Designing a minibinder against a DUF3313 domain-containing protein

The target, a DUF3313 domain-containing protein from Gammaproteobacteria: MKKILLAMSVMAIASCSSAPPTIQEGPNAEITYDGLHAIDNSIFKLAWADPDIDFSKYDQIMAGGAFLEFRAVRKISSTQAMSTSGEFYIDEESRERLREEVSTIFREEMAKSTRFTMVEEPGPNVLIISGGLHDIVSNVPPEPVGRSNIYISSVGEITLLLEAADSMSGEVIFRAAERRIAERGSGQAMLSNTVSNWGEIRRLLQRWATTLREGLDSIPEA

The starting binder, a helical protein of 86 residues: MDEERLREFFRRLGEEVDDFYVRMLLDAIYQAIRGGADDISLEIAARHPPERVERIVRAAAEAFDDEEVLRLLREALEEARRRRRR

Predicted complex (target, then binder):
């Protein structure tokens, strides 16, 4: 179990939350190839930011590039098992539905921001936010012929990748990454069916969208 | 390995890339080479599409004409795949 601690507040308050995010500085900072400094106690598993940028000047967001990248899994048209690792091919209908679910969930959540307005053009106060889902893996086996029930503990795994750039200069000023498993909190195997499987995926995507919006809303105003 | 030289190589390579996904792959590979990568960075480096890897190697060959850098890039990809199992 990982704990995030508030250094000065922890000693006095039983209800302490995590320590606030802080950008690493100094000669020992972990720095990306393009000069972004790691953030301690970040709201995503990994995050980096430009230490010289005043993020408070931004109040508008423009959508940037997006991608979905699926793990290569051989497509098997017969009853042969695909992989002993529990990885299964994702058909085009499911890929398209995932694209739509991601777009809808993030768009609707970003619309709730109290701090940022979505725009269609660059400007001096506009961030470009790009996102992608990387290494998308299904743990849902194909429907068997017959009446067999299938029980699974996880629906799949996905890595979220995020990037923010200044819309005028194009310079990247923030990057984040987090990998999660779409499963019940207990990890207990459950009956596989279309409704519950997509419910787990939607819950994961919603969690990430909410984290992003809350992170944006927490940026101090100029 | 000289971390400053390695970082400068990736910075220059990244300036020629206009694709968010490729920039994320570049950093993942850079972090893997440094030996400071976490599990997510190792996974990104180990699991990216082979055609993306080839594109990065080709860009490096064109931009720098530096055999040592190309060797380090290849070694990093192999090491990232090995570390993925840990």
């Amino acid at each position: 179990m990982k704990k995030i601690l508030l250094a000065m507040s922890v000693m006095a308050i039983a209800s302490c939350s995590s320590a606030p995010p802080t950008i690493q500085e100094g000669p020992n900072a972990e720095i990306t190839y393009d000069g972004l400094h790691a953030i301690d106690n970040s709201i995503f598993k990994l995050a980096w930011a430009d230490p010289d940028i005043d993020f408070s000047k931004y109040d508008q967001i423009m959508a940037g590039g997006a991608f979905l990248e699926f793990r290569a899994v051989r497509k098997i048209s017969s009853t042969q098992a695909m992989s002993t690792s529990g990885e299964f091919y994702i058909d085009e209908e499911s890929r398209e539905r995932l694209r739509e679910e991601v777009s809808t969930i993030f768009r609707e959540e970003m619309a709730k921001s109290t701090r940022f307005t979505m725009v269609e053009e660059p400007g001096p106060n506009v961030l470009i936010i790009s996102g992608g889902l990387h290494d998308i893996v299904s743990n849902v086996p194909p429907e068997p012929v017959g009446r067999s029930n299938i029980y699974i503990s996880s629906v799949g795994e996905i890595t979220l990748l995020l990037e923010a750039a200044d819309s005028m200069s194009g310079e990247v000023i923030f990057r984040a990454a987090e990998r999660r498993i779409a499963e019940r909190g207990s990890g207990q195997a459950m009956l596989s069916n279309t409704v519950s499987n997509w419910g787990e995926i939607r819950r994961l995507l919603q969690r990430w969208a909410t984290t992003l919006r809350e992170g944006l809303d927490s940026i101090p105003e100029a | 390995m000289d971390e400053e030289r390695l970082r400068e190589f990736f910075r220059r390579l990244g300036e020629e890339v206009d694709d968010f996904y490729v920039r994320m792959l570049l950093d993942a590979i850079y972090q893997a080479i440094r030996g400071g990568a976490d599990d997510i960075s190792l996974e990104i480096a180990a699991r990216h599409p082979p055609e993306r890897v080839e594109r990065i190697v080709r860009a490096a060959a064109e931009a720098f004409d530096d055999e040592e850098v190309l060797r380090l890039l290849r070694e990093a990809l192999e090491e990232a795949r090995r570390r993925r199992r840990r």

The site spanned target strands bearing Phe67, Gly131, Leu161, Glu163 and Arg175, together with nearby loops, including one bearing Thr32 and Tyr33. The binder met it mainly through its second and third helices. Every structure and outcome here was computed, and none was measured.

Trial 1. Two edits fell in helix 2: phenylalanine 20 to tyrosine and arginine 23 to glutamate. Phe20 had covered the target's Phe67, Gly131 and Leu161, while Arg23 formed a salt bridge with its Glu163. The modelled interface deteriorated sharply, leaving no reliable placement. Burying a hydroxyl, or facing Glu163 with another acid, could have been responsible.

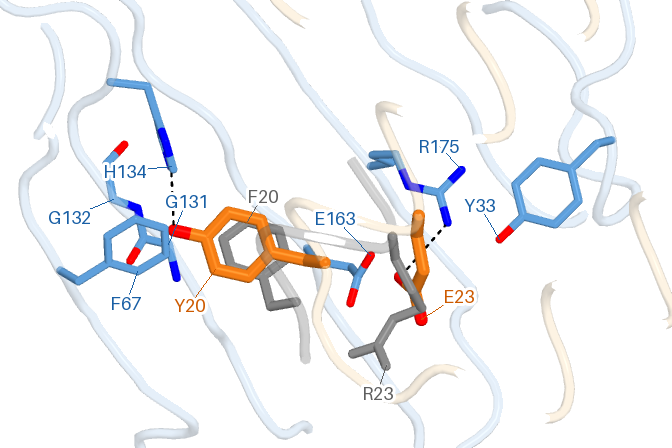
Phenylalanine 20 to tyrosine and arginine 23 to glutamate near target Phe67 and Glu163, with old side chains gray, new ones orange and target residues blue. Each close-up shows one of several predicted models, with close polar atoms joined by dashes; a bond that most other predictions lack is treated as absent in the text.

Trial 2. Phenylalanine 20 to leucine, on that same strand patch, came with arginine 34 to tyrosine, which had no steady contact. This pair was expected to reduce affinity greatly. The binder's position became uncertain, perhaps because leucine covered the patch less well than a flat ring.

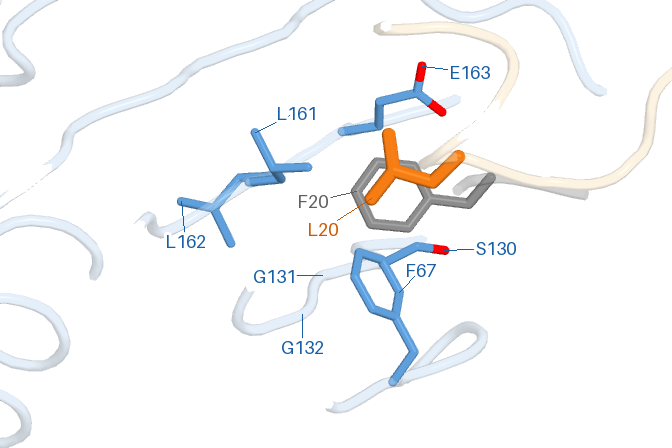
Phenylalanine 20 to leucine by target Phe67, Gly131 and Leu161.

Trial 3. In helix 1 came arginine 7 to leucine and phenylalanine 10 to tryptophan. Both originals touched target Tyr33, and Arg7 hydrogen-bonded to the backbone of target Thr32. A large deterioration of the modelled interface followed. Both replacements still reached Tyr33, but leucine could not make the hydrogen bond, which may have contributed.

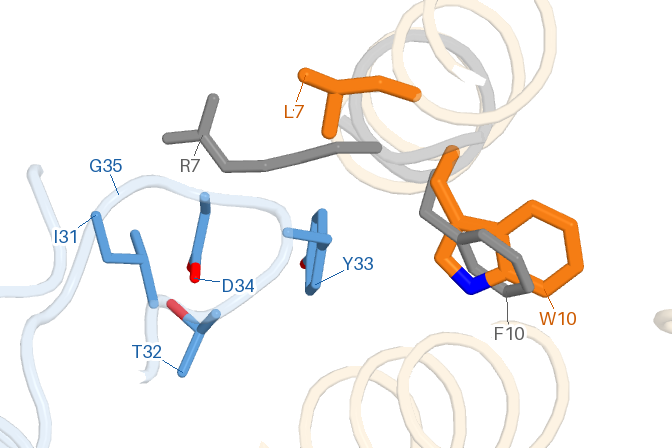
Arginine 7 to leucine and phenylalanine 10 to tryptophan by target Thr32 and Tyr33.

Trial 4. Tyrosine 21 to methionine accompanied arginine 47 to lysine. Tyr21 had touched target Phe67 and Glu69 and hydrogen-bonded to His134; Arg47, in helix 3, lay against target Arg71 and Asp135. The modelled interface held about level, and the starting design remained the running best. Met21 met target His134 and Leu161, perhaps offsetting the lost bond, while Lys47 preserved the charge beside Asp135.

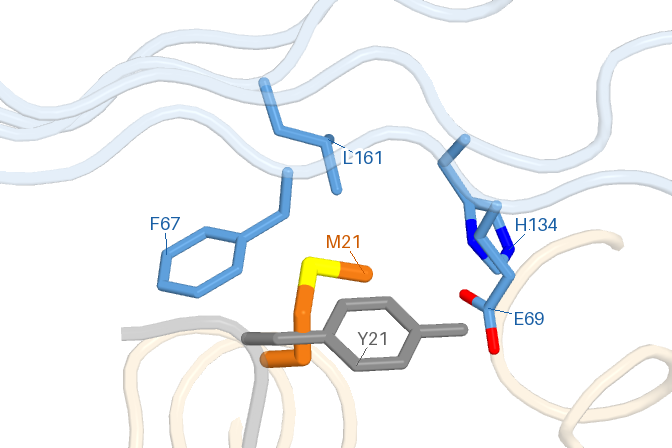
Tyrosine 21 to methionine by target Phe67, His134 and Leu161.

Trial 5. The edits were glutamine 31 to tryptophan and arginine 52 to methionine. Gln31, in helix 2, only grazed target Ile31 and Thr32, and Arg52 had no steady partner. The modelled interface improved, and both edits were carried forward. Trp31 spread across the target's Glu30, Ile31, Thr32 and Trp48, while Met52 made no steady contact. The added aromatic surface was the likelier cause, though it was not tested alone.

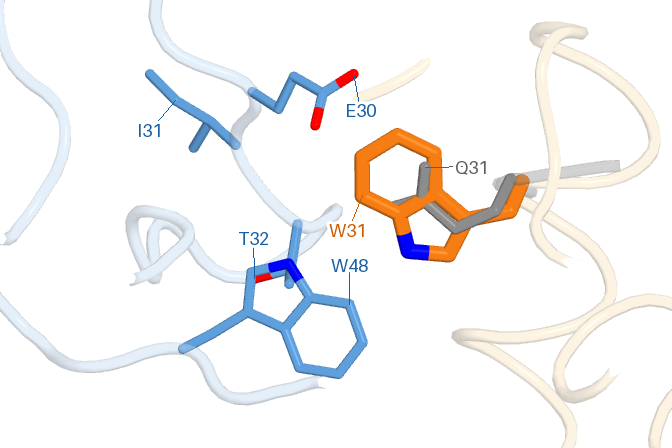
Glutamine 31 to tryptophan by target Glu30, Ile31, Thr32 and Trp48.

Trial 6. Four edits came together: aspartate 38 to glycine, glutamate 43 to alanine, isoleucine 44 to tyrosine and arginine 47 to glutamate. In order, the originals touched target Leu46, Asp135, His134 with Leu161, and Arg71. The modelled interface deteriorated severely against the new running best. With no dependable placement, crowding by Tyr44 and repulsion between Glu47 and target Asp135 remained conjectures.

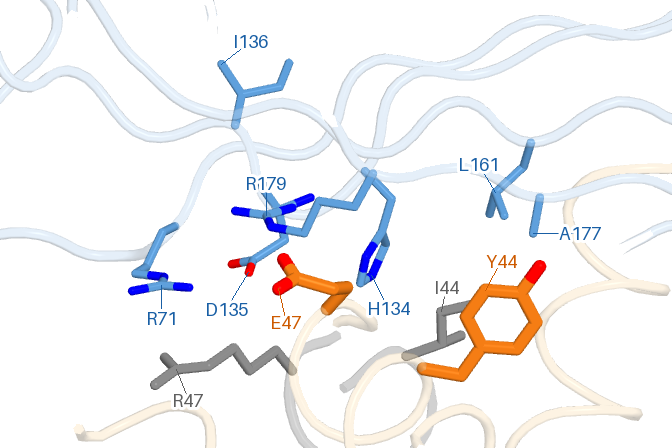
Arginine 47 to glutamate and isoleucine 44 to tyrosine, laid onto the earlier pose, by target Arg71, His134, Asp135 and Leu161.

Trial 7. Aspartate 38 to phenylalanine altered the binder loop touching target Leu46, and isoleucine 44 to methionine altered the contact with target His134 and Leu161. Affinity was expected to fall steeply. No clear binding arrangement emerged; possibly the loop needed a small polar residue, or position 44 needed isoleucine's shape.

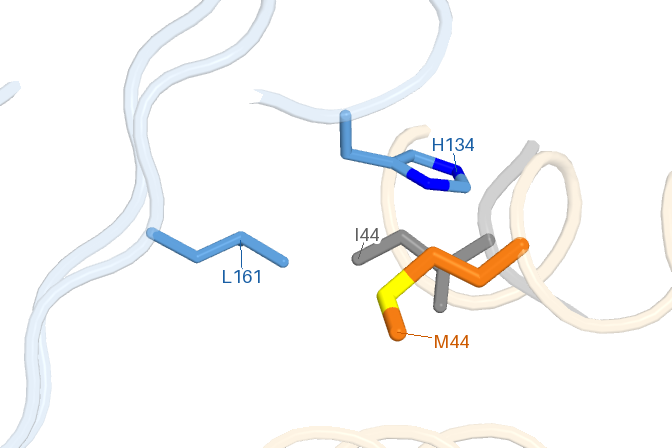
Isoleucine 44 to methionine by target His134 and Leu161.

Trial 8. The edits were arginine 7 to aspartate, arginine 11 to alanine, glutamate 43 to glutamine and arginine 86 to phenylalanine. Arg7 touched target Ile31 through Tyr33, Arg11 brushed Tyr33, Glu43 met target Asp135, and Arg86 paired with target Glu87. The modelled interface deteriorated drastically, and the binder could not be placed with confidence. Removing three arginines may have weakened attraction to the target's acidic groups.

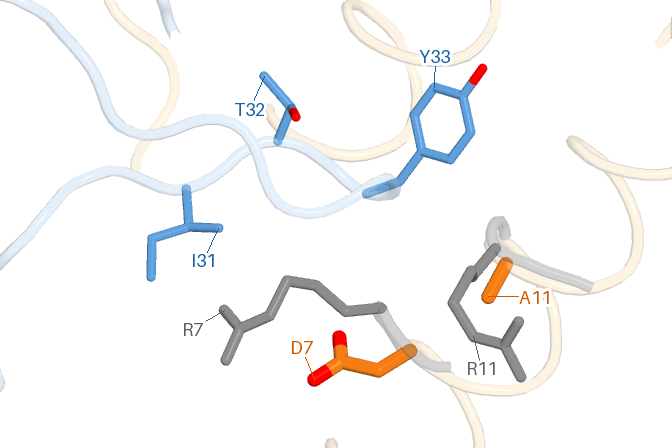
Arginine 7 to aspartate and arginine 11 to alanine by target Ile31, Thr32 and Tyr33.

Trial 9. Aspartate 27 to asparagine was paired with histidine 48 to serine. Asp27 touched target Tyr33 and formed a salt bridge with Arg175, but sat near the target's Asp34; His48 skimmed target His134. The pair was expected to enhance affinity and joined the running best. Asn27 still touched Tyr33 and Arg175, Ser48 remained marginal, and binder Arg23 gained a backbone hydrogen bond with Tyr33. Relief of repulsion from Asp34 may have outweighed the lost bridge.

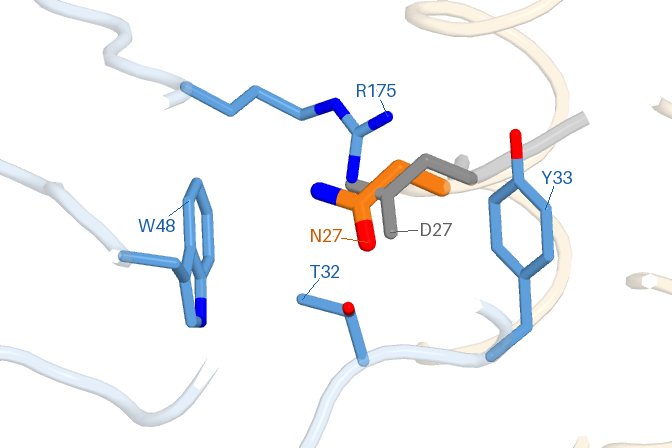
Aspartate 27 to asparagine by target Tyr33 and Arg175.

Trial 10. Arginine 7 to histidine and phenylalanine 10 to leucine, both against target Tyr33, came with phenylalanine 20 to tryptophan on the strand patch and arginine 47 to lysine beside target Asp135. The modelled interface deteriorated greatly. Yet His7 and Leu10 kept Tyr33, Lys47 kept Asp135, and Trp20 added a hydrogen bond to the backbone of target Gly65. These contacts did not explain the loss.

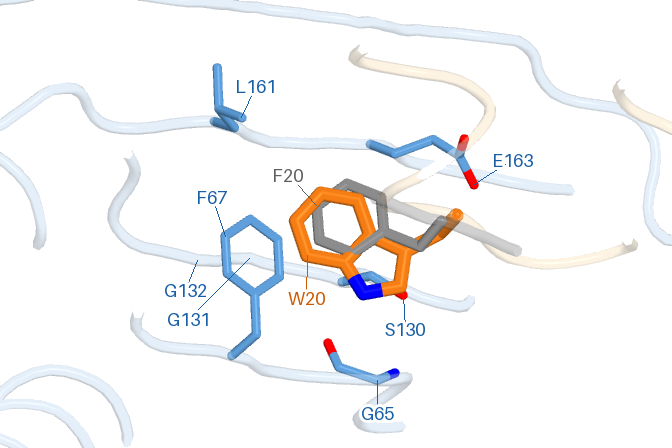
Phenylalanine 20 to tryptophan by target Gly65, Phe67 and Gly131.

Trial 11. Arginine 7 to phenylalanine, at target Tyr33, accompanied isoleucine 44 to leucine, at target His134 and Thr159. Together they were expected to reduce affinity substantially. Phe7 retained Tyr33, Leu44 traded Thr159 for Leu161, and binder Tyr21 and Pro49 both lost target Glu69. Altered branching at position 44 may have shifted the fit.

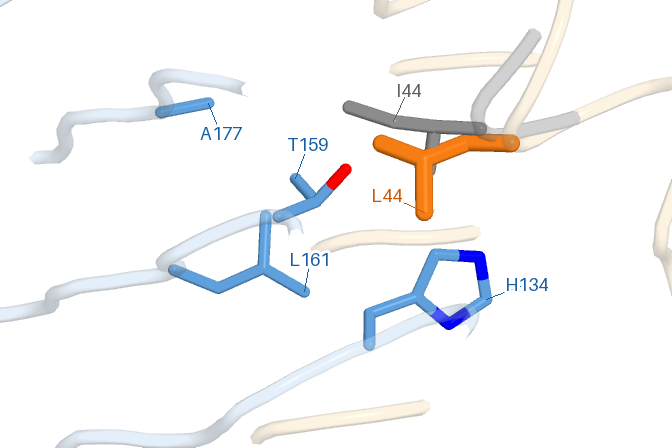
Isoleucine 44 to leucine by target His134, Thr159 and Leu161.

Trial 12. The edits were arginine 23 to lysine and asparagine 27 to glutamine. Arg23 had bonded with target Glu163 and Tyr33 and touched Val172; Asn27 lay against Tyr33 and target Arg175. The modelled interface deteriorated markedly. Gln27 gained a hydrogen bond to Tyr33's backbone, but Lys23 hardly reached its partners, and binder Trp31 lost target Trp48. Positive charge alone apparently could not replace arginine's reach.

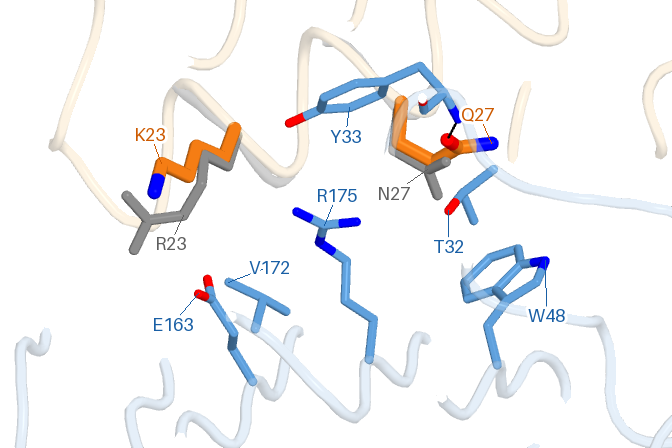
Arginine 23 to lysine and asparagine 27 to glutamine by target Tyr33, Glu163 and Arg175.

Trial 13. This trial combined arginine 11 to leucine, tyrosine 21 to glutamine, isoleucine 40 to methionine and arginine 47 to asparagine. On the target, the originals respectively brushed Tyr33, lay across Phe67 and His134, touched Lys45 and Leu46, and met Arg71 and Asp135. The set was expected to reduce affinity. Leu11 and Met40 widened their contacts, and Gln21 and Asn47 hydrogen-bonded to target Glu69 and Asp135. However, position 21 lost target His134 and Leu161, possibly the greater cost.

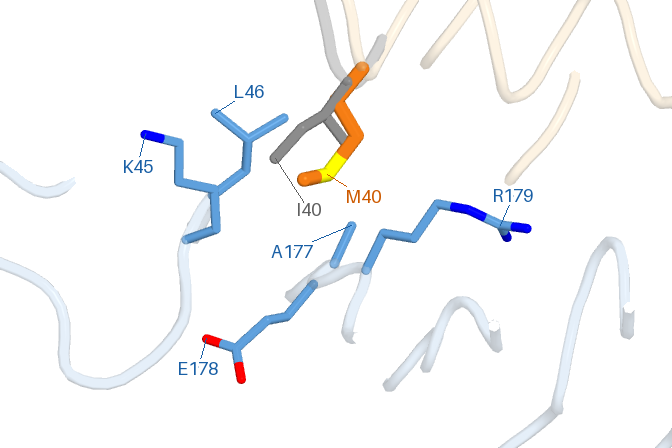
Isoleucine 40 to methionine by target Lys45, Leu46 and Arg179.

Trial 14. Phenylalanine 20 to leucine and tyrosine 21 to phenylalanine edited two residues touching target Phe67. With them came tyrosine 30 to phenylalanine, at target Thr32 and Tyr33, and isoleucine 40 to phenylalanine, at target Lys45 and Leu46. The modelled interface deteriorated heavily. Phe30 held its contacts and Phe40 added some, but neither Leu20 nor Phe21 reached Phe67, and the hydrogen bond to target His134 disappeared. Uncovering that patch probably mattered.

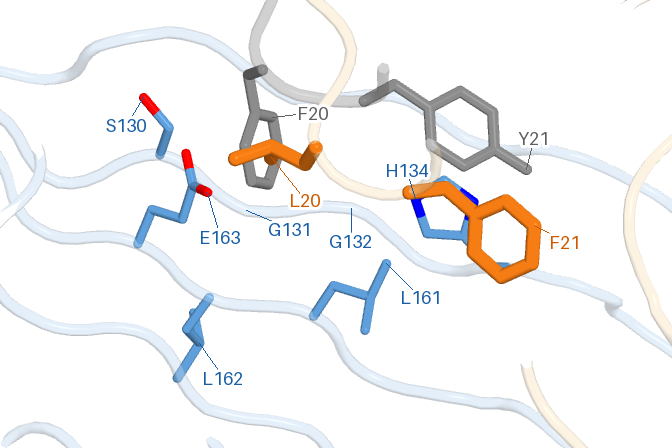
Phenylalanine 20 to leucine and tyrosine 21 to phenylalanine by target Gly131, His134 and Leu161.

Trial 15. The edits were alanine 32 to valine, glycine 36 to arginine, serine 41 to aspartate and methionine 52 back to arginine. Only Ser41 had touched the target, lightly, at Leu46. The modelled interface improved, making this the running best. Arg36 and Arg52 formed salt bridges with target Glu30 and Glu69, respectively, while Val32 and Asp41 made little or no contact. The bridges offered a plausible explanation, although no edit was isolated.

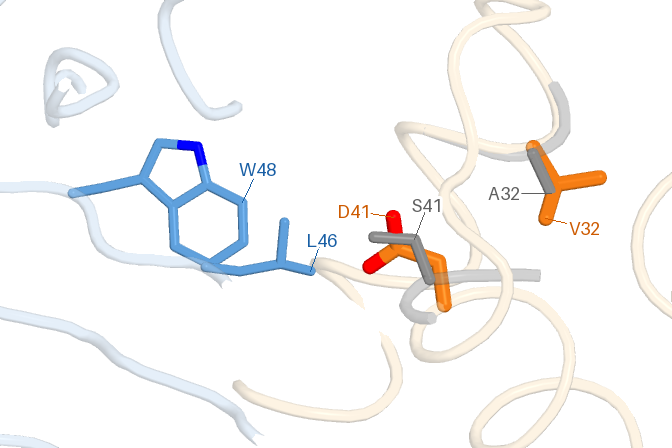
Serine 41 to aspartate and alanine 32 to valine, with target Leu46 and Trp48.

Trial 16. Arginine 23 to lysine came with aspartate 38 to leucine, aspartate 41 to glutamate and arginine 47 to tryptophan. Arg23 and Asp38 had formed salt bridges with target Glu163 and Lys45, Asp41 grazed target Leu46 and Trp48, and Arg47 met target Arg71 and Asp135. A large reduction in affinity was expected. Glu41 and Trp47 kept their neighbours, but both bridges vanished, likely accounting for part of the loss.

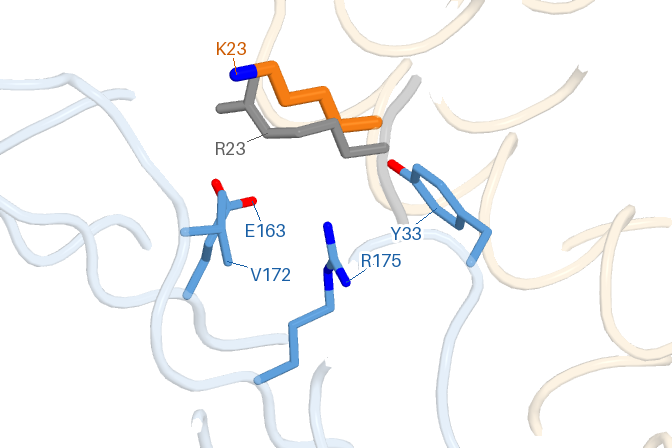
Arginine 23 to lysine by target Tyr33 and Glu163.

Trial 17. Phenylalanine 10 to tyrosine, against target Tyr33, joined arginine 47 to tryptophan, against target Arg71 and Asp135. The modelled interface deteriorated. Both replacements kept those partners, but binder Arg23 and Ser48 lost hydrogen bonds to target Tyr33 and His134, suggesting that the bulkier residues disturbed the fit.

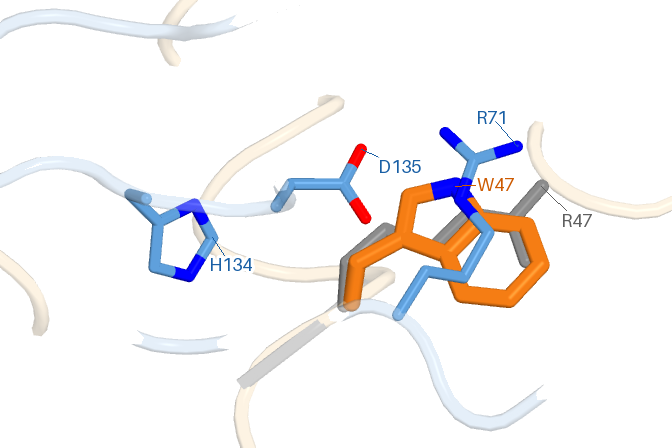
Arginine 47 to tryptophan by target Arg71, His134 and Asp135.

Trial 18. The edits were tyrosine 21 to isoleucine, leucine 26 to phenylalanine, asparagine 27 to glutamate and proline 49 to histidine. On the target, Tyr21 touched Phe67, Glu69 and His134, Leu26 touched Tyr33, Asn27 met Arg175, and Pro49 met Glu69. The combination was expected to reduce affinity sharply. Phe26 retained Tyr33 and Glu27 formed a salt bridge with Arg175, but Ile21 kept only Phe67 and His49 had no steady partner. Losses around Glu69 and His134 may have dominated.

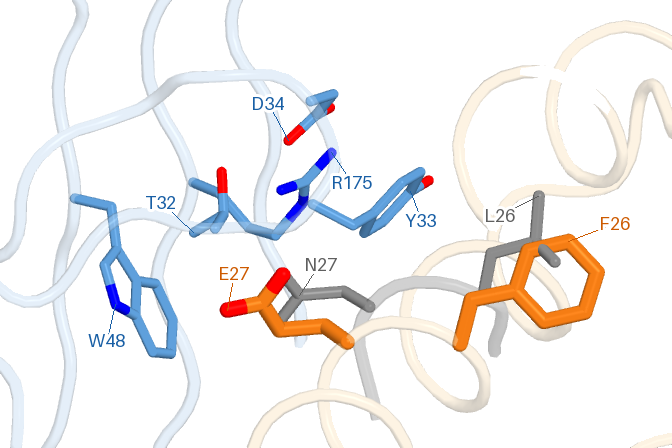
Asparagine 27 to glutamate and leucine 26 to phenylalanine by target Tyr33, Asp34 and Arg175.

The overall best came from trial 15, with a confidently modelled interface greatly improved over the start. It carried Asn27, Trp31, Val32, Arg36, Asp41 and Ser48, with Arg52 restored.

Its sequence: MDEERLREFFRRLGEEVDDFYVRMLLNAIYWVIRGRADDIDLEIAARSPPERVERIVRAAAEAFDDEEVLRLLREALEEARRRRRR

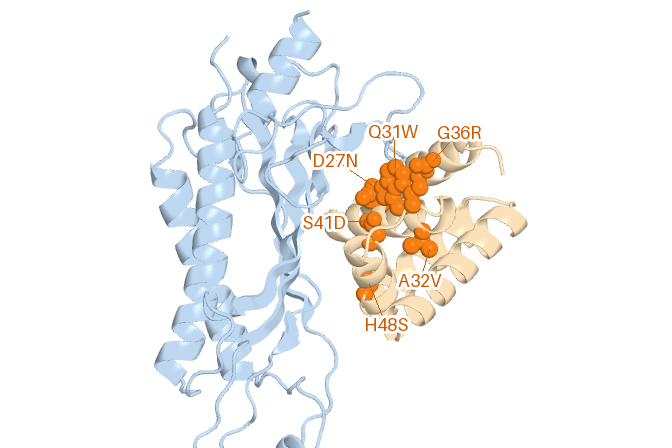
The final complex, with the target pale blue, the binder pale orange and side chains differing from the start as orange spheres.

Because edits always came in groups, single-position preferences remained inferences. The predictions favored binder Phe20 on the target's Phe67, Gly131 and Leu161 patch, tyrosine or perhaps methionine at 21 against target His134, and Ile44 beside it. Along the target loop from Glu30 to Tyr33, they favored retaining Arg7 and Phe10, with neutral Asn27 and a broad ring at 31. The favored charge pairs joined binder Arg23, Arg36, Asp38 and Arg52 to target Glu163, Glu30, Lys45 and Glu69, respectively, with a basic residue at 47 near target Asp135.

The predictions argued against replacing binder Arg7, Phe20, Arg23, Asp38 or Ile44, even with close relatives where those were tried. Extra contacts alone did not ensure a better modelled interface; the gains came with those residues left in place.